# Tuning a minibinder against CheD, substitution by substitution

The starting design was a 70-residue helical minibinder aimed at CheD, a probable chemoreceptor glutamine deamidase from Fictibacillus.

Target sequence: MDVKTVKIGLSELGFGAGSTVLRTTGLGSCVGLVLYDADKKLSGMAHIMLPHSSLARSREINEAKYADTAIKRLVFGLEEMGSRRKALRAKIAGGAEMFQMVDQSYAMRIGPRNVEAIKSGLKEWEIPLIAEHTGGSKGRTIEFDTDTCELQIKIVHQGELVI

Starting binder: DEEREERREEIMSIEAWMMQVAEELEKKFPPETAKAIIRTIFEKQLKYMKEQGYDEELIEFVRRAVEALQ

Backbone model:
């Protein structure tokens, strides 16, 4: 039986069921957020770039890009697939500070801010954060196996781990 | 191969970071002011990357982005 891999690009989100693996790459200051229902074998992943939708420059908001709107989209999407809100659990990875900033007055600490915004949003939605691999200085690729609920993390130049 | 895949992921992370910086600043400042500040930040980052001995391919990626802001 073939495993389906769903690739989640920058500022995108997507969903999986059963034997589906959700994958995203290029997690530097971005955070990969997974919400999942282990009993129903349902999952969603977002590649979040920014902490709050208040940062949007245009009237048309890409809800997957921001922590606050991405969590909402994942929750509602999983509920549409049959999950109950109280069954949802979270895992996250990313939020690195990959580059030392010379001028702190203009460059925000985007990685830490994304992580904090996601944790605050998860708390507001009462979704337990089960595991995280955040911070540091290296980029990550992640794959979430909807069947096992394991998040595989490949760290650039360092290797792999599972949470 | 694995080294090439890692390079691609590093470039994607740099690109995302540059987009993040631009979006933050374009929200706070008028367009021409934001462009000037973004260019200055990217130029400083480029200098830092050269001083730290980053791979030349990564340095070149940032350099081209700086030129696009001229």
């Amino acid at each position: 039986m073939d495993v389906k891999t769903v690739k989640i690009g920058l500022s995108e989100l997507g969903f999986g069921a059963g034997s589906t693996v959700l994958r995203t790459t290029g997690l530097g200051s971005c955070v990969g957020l997974v919400l999942y229902d282990a009993d129903k074998k349902l999952s969603g992943m977002a590649h979040i770039m920014l902490p709050h939708s208040s940062l949007a420059r245009s009237r048309e908001i890409n809800e997957a890009k921001y922590a606050d709107t991405a969590i909402k989209r994942l929750v509602f999407g999983l509920e549409e697939m049959g999950s109950r809100r109280k069954a949802l659990r979270a895992k996250i990875a990313g939020g690195a500070e990959m580059f030392q900033m010379v001028d702190q007055s203009y460059a925000m600490r985007i990685g830490p801010r994304n992580v904090e915004a996601i944790k605050s949003g998860l708390k507001e939605w009462e979704i337990p954060l089960i595991a995280e691999h955040t911070g540091g200085s290296k980029g990550r690729t992640i794959e979430f196996d909807t069947d096992t609920c394991e998040l595989q993390i490949k760290i650039v130049h360092q290797g792999e781990l599972v949470i | 191969d694995e080294e090439r895949e890692e390079r691609r992921e590093e470039i994607m992370s740099i690109e995302a970071w540059m987009m993040q910086v631009a979006e933050e600043l374009e929200k706070k400042f008028p367009p021409e002011t934001a462009k000037a500040i973004i260019r200055t930040i990217f130029e400083k980052q480029l200098k830092y990357m050269k001083e730290q001995g980053y791979d030349e391919e990564l340095i070149e990626f940032v350099r081209r982005a700086v030129e696009a802001l001229q």

Helix 1 made most of the contacts. Its early turns met target T141, V156 and H157, its middle lay against target L10, M49, L50 and F99, and its far end reached target K65, R57 and R113. Helix 2 leaned on the target loop spanning F99 to V102.

All structures and outcomes here were computed by a predictive model, and none was confirmed by experiment. Each trial modified the best design so far, the incumbent, and was compared with it. Substitutions always refer to the binder.

## Trial 1: E24I

E24I scored far above the starting design and became the incumbent. The glutamate, late in helix 1, had rested against target L50 and L55 and formed a salt bridge with R113. Isoleucine gave up L55 and the bridge, kept L50 and reached M108 and I110. Covering this greasy patch with a branched hydrocarbon was probably worth more than the ion pair.

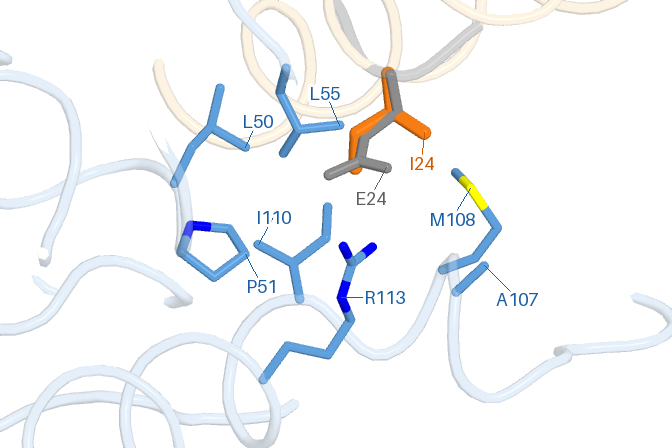
E24I near target L50, M108, I110 and R113, with the old side chain gray, the new one orange and target residues blue. Throughout, dashed lines are the polar contacts of just the one model drawn; a bond that most other predictions lack is treated as absent in the text.

## Trial 2: Q20E

Q20E was predicted to destabilize the complex greatly. The glutamine, midway along helix 1, had hydrogen-bonded to the backbone of target M49 while lying against M49, L50 and I110. The variant could not be placed reliably, so any explanation is tentative. Glutamate lacks the amide's hydrogen-bond donor and would bring a charge into nonpolar surroundings.

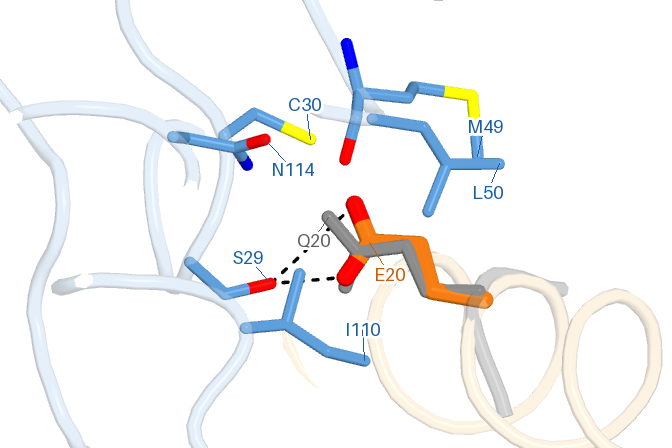
Q20E with target M49, L50 and I110.

## Trial 3: E9F+K44V

This pair scored far below the incumbent. In helix 1, phenylalanine touched target T25, G26, G139, R140 and V156 but lost the glutamate's hydrogen bond to the R140 backbone. Binder E6 and E10 also lost hydrogen bonds to target H157, suggesting that the ring crowded this end. On helix 2, valine kept the lysine's contact with target V102, though its share of the loss is unknown.

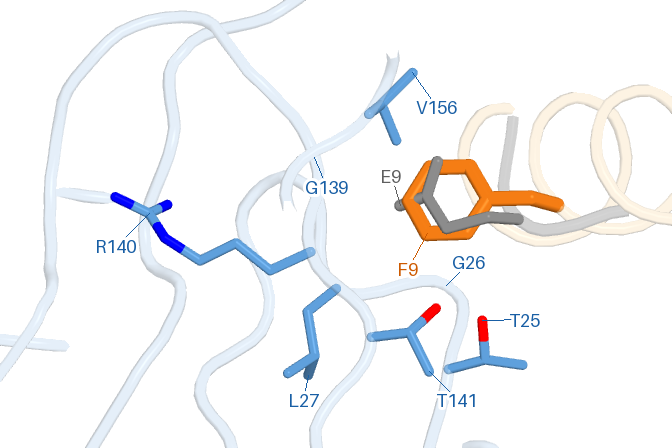
E9F among target T25, G26, G139, R140 and V156.

## Trial 4: M12R+E23D+Y48H

Together, these substitutions scored below the incumbent. In helix 1, M12 had covered target L10, T25 and G26, whereas arginine only grazed the latter pair. D23 kept target L50 and the K65 salt bridge, trading a hydrogen bond to Y66 for a bridge to R57. On helix 2, histidine lost the tyrosine's contact with target Q100. Lost packing may have outweighed the new bridge.

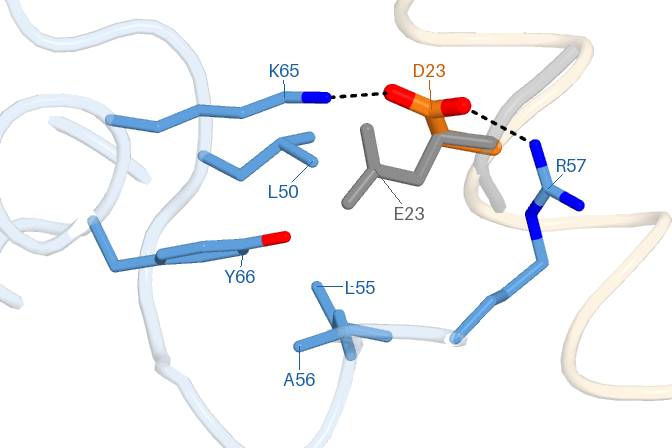
E23D with target L50, R57, K65 and Y66.

## Trial 5: E26R

The model predicted that E26R would destabilize the complex. Near the end of helix 1, the glutamate had formed a salt bridge with target R57. Arginine still touched R57 but set one positive charge beside another, likely turning attraction into repulsion.

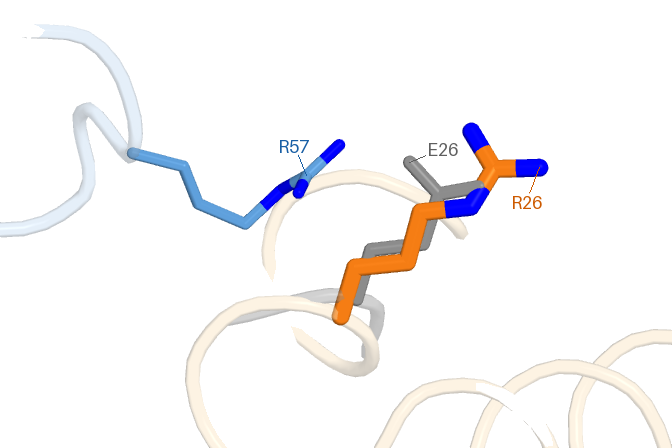
E26R beside target R57.

## Trial 6: E15V+I41F

E15V+I41F scored below the incumbent. Position 15 in helix 1 made no lasting target contact as either residue. On helix 2, phenylalanine kept the isoleucine's contact with target M101 and added M108, while distant binder E6 loosened its hold on target H157. These contacts do not clearly explain the loss.

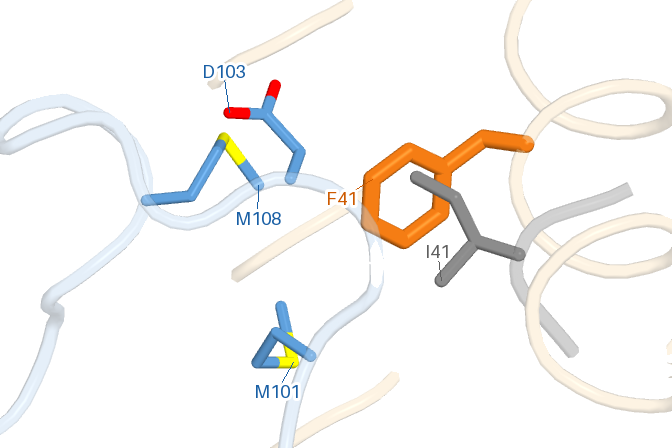
I41F with target M101, D103 and M108.

## Trial 7: Q20N

With Q20N, the design scored far below the incumbent. Again, no trustworthy binding arrangement emerged. Asparagine keeps the amide but is one methylene shorter, so it may have been unable to reach the target M49 backbone. Alongside Q20E, this suggested that the site needed both glutamine's length and its neutral amide.

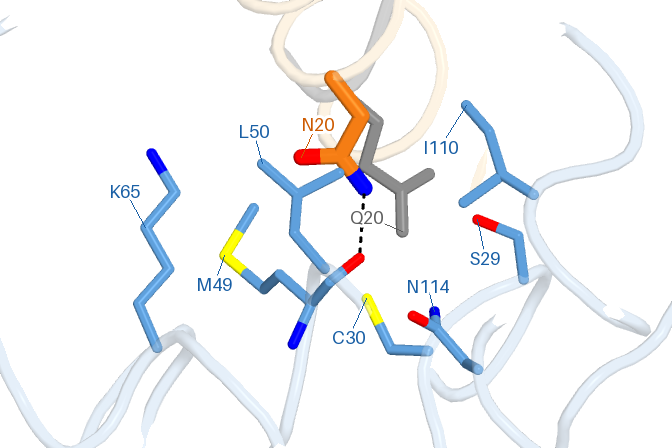
Q20N with target M49, L50 and I110.

## Trial 8: E5T+K27T

These substitutions were predicted to destabilize the complex. At the start of helix 1, T5 lost the glutamate's salt bridge to target R23. At the far end, K27 had lain against target L55 and R57 and hydrogen-bonded to the A56 backbone, while threonine reached only L55, bonding to its backbone. Shortening either side chain could have been responsible.

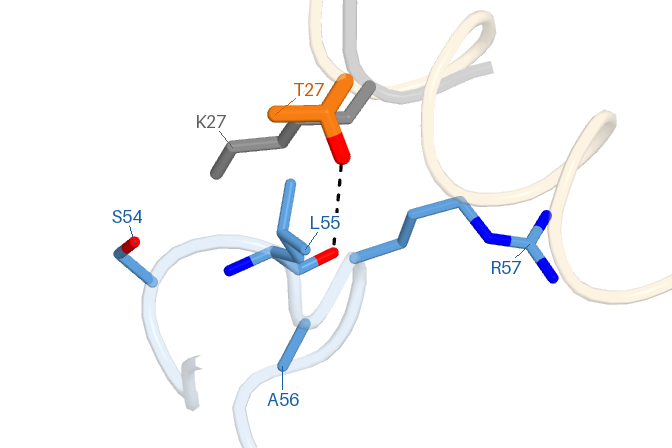
K27T beside target L55, A56 and R57.

## Trial 9: W17Y+E26R

The combination scored below the incumbent. In mid-helix 1, tyrosine kept the tryptophan's contacts with target F99 and M101, adding I110 and a hydrogen bond to the M108 backbone. R26 again faced the like charge of target R57. Since E26R had lost on its own, this trial said little about the tyrosine.

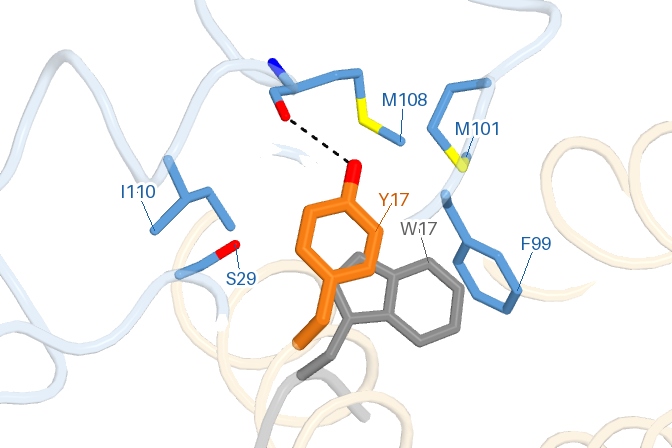
W17Y with target F99, M101, M108 and I110.

## Trial 10: E9V+S13A

E9V+S13A was predicted to stabilize the complex and joined E24I in the incumbent. V9 kept target G139 and V156 but gave up G26 and the hydrogen bond to the R140 backbone. A turn further on, A13 stayed against target M98 without the serine's bonds to the G26 and G28 backbone. Small nonpolar groups may have been cheaper to bury here, and alanine favors a helix, but neither substitution was tested alone.

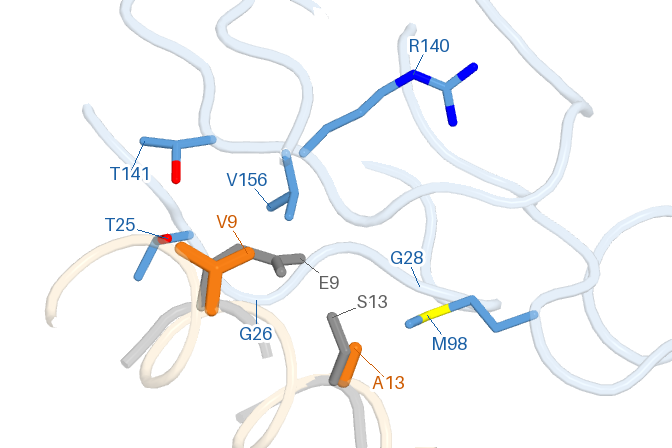
E9V+S13A near target G26, G28, M98, R140 and V156.

## Trial 11: W17Y+E23D+Q45V

This set scored above the incumbent and was carried forward whole. Where W17 had touched only target F99, tyrosine also met M98 and I110. D23 kept target L50 and the K65 salt bridge and added a bridge to R57. On helix 2, valine replaced glutamine against target F99, which binder Y48 now joined. Better nonpolar packing and charge pairing were both plausible contributors. W17Y and E23D had each appeared in a losing set, showing how a combination can obscure its parts.

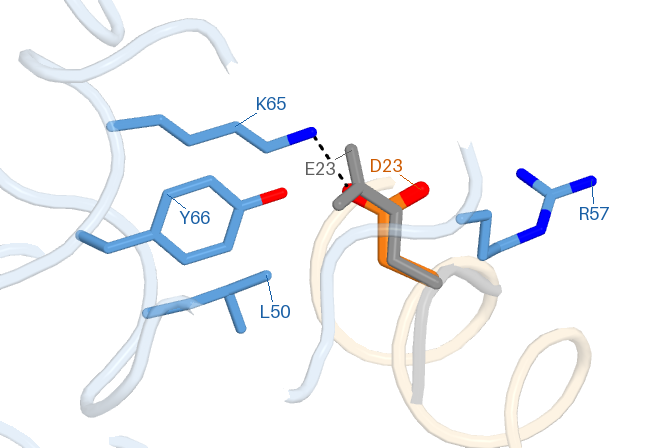
E23D with target L50, R57 and K65.

## Trial 12: M12Y+K28F

M12Y+K28F scored about level with the incumbent and was not kept. Tyrosine preserved the methionine's packing against target L10, T25 and G26 and added a hydrogen bond to the L10 backbone. At the end of helix 1, F28 reached target L55, where lysine had made no stable contact. The extra contacts brought no evident benefit.

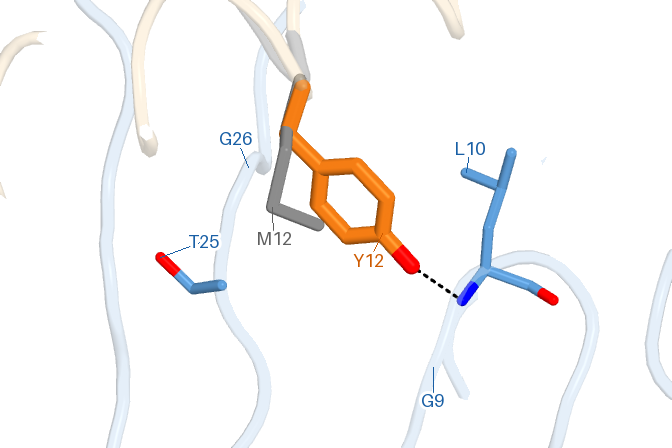
M12Y with target L10, T25 and G26.

## Trial 13: M49Y

Placing M49Y in the binder's helix 2 was predicted to destabilize the complex. Both side chains touched target F99, but with tyrosine, binder Y54 lost F99 and binder A13 lost target G26. The rigid ring may have disturbed a cluster that flexible methionine accommodated.

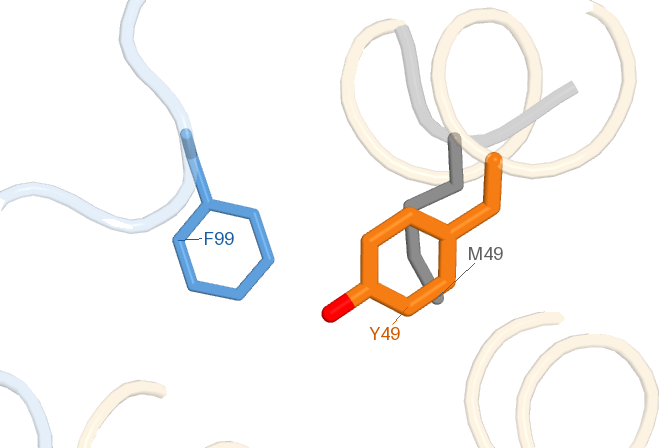
Binder M49Y against target F99.

## Trial 14: E2R+E6D+Y48H

These substitutions left the predicted stability essentially unchanged, and the incumbent stayed. Near the binder's N-terminus, R2 made new hydrogen bonds to the backbone of target I155 and Q158. D6 kept target V156 and the H157 backbone bond but lost the glutamate's other H157 contacts. H48 touched target F99 as tyrosine had. Gains and losses may have cancelled, or all been minor.

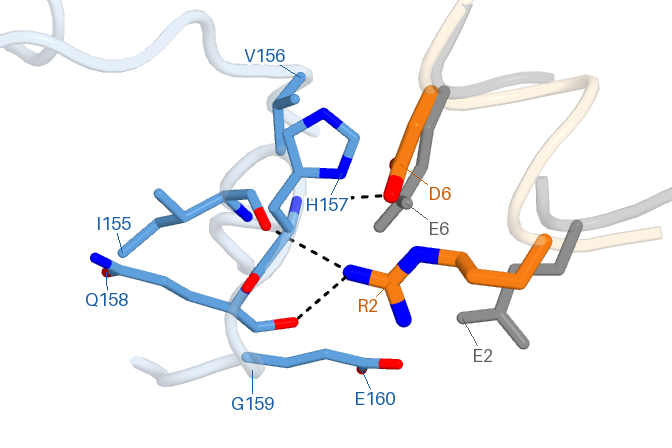
E2R and E6D near target I155, V156, H157 and Q158.

## Trial 15: V9Q+I24W

V9Q+I24W scored below the incumbent. Glutamine left target V156 for R140, hydrogen-bonding to its backbone. Tryptophan kept target M108 but exchanged L50 and I110 for P51, L55 and R113, and binder Y17 also lost I110. The indole was perhaps too large for the isoleucine's niche, although the polar Q9 could also have been costly.

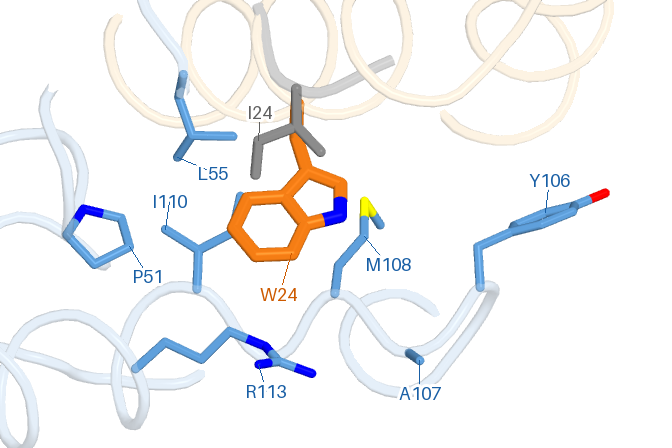
I24W among target P51, L55, M108, I110 and R113.

## Trial 16: E6D+I37Q

The pair scored roughly even with the incumbent and was not adopted. This time D6 reproduced the glutamate's packing against target V156 and H157 and its hydrogen bonds to H157. Position 37 on helix 2 had no persistent target contact before or after, consistent with the neutral outcome.

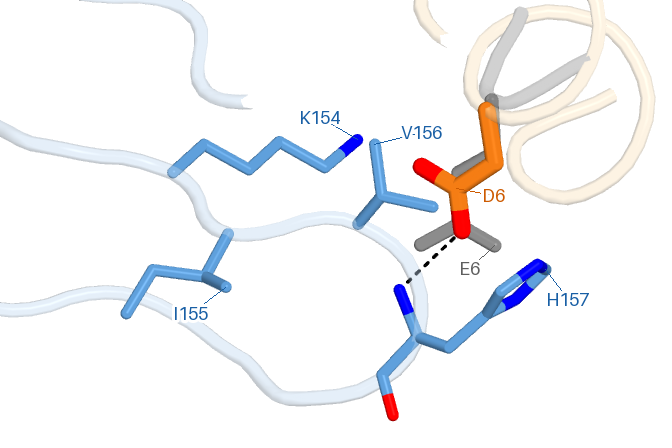
E6D beside target V156 and H157.

## The overall best design

The best design came from trial 11 and carried E9V+S13A+W17Y+E23D+E24I+Q45V. It scored far above the start, with a confidently predicted interface.

Final binder: DEEREERRVEIMAIEAYMMQVADILEKKFPPETAKAIIRTIFEKVLKYMKEQGYDEELIEFVRRAVEALQ

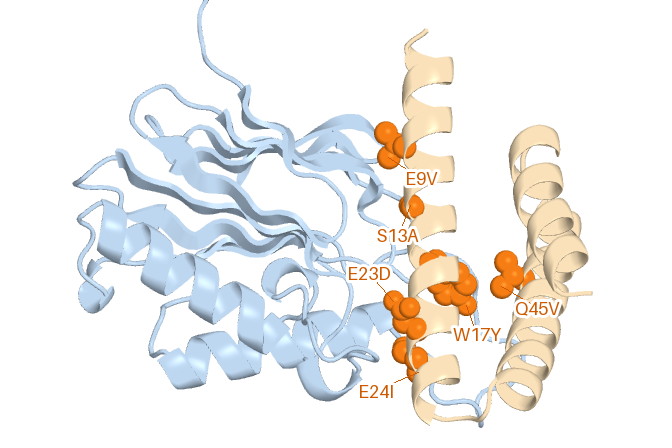
The whole final complex, with the target pale blue, the binder pale orange and side chains differing from the start as orange spheres.

## What this target wants from a binder

The predictions favored a helix with a largely nonpolar face anchored by Q20 at the target M49 backbone. The clearest gain came from isoleucine at binder position 24, against target L50, M108 and I110. With evidence only from combinations, they also favored small nonpolar residues at 9 and 13, and Y17 and V45 around target F99, where binder M49 was preferred to tyrosine.

Toward the ends of helix 1, the predictions favored acids: at 23 and 26 facing target K65 and R57, and at 6 facing H157, where either length appeared acceptable. They argued against charging or shortening Q20 and against a positive charge at 26. Less certainly, they disfavored bulky rings at 9 and 24, arginine at 12, and shortening E5 and K27 together. Extra contacts alone were a poor guide to predicted stability.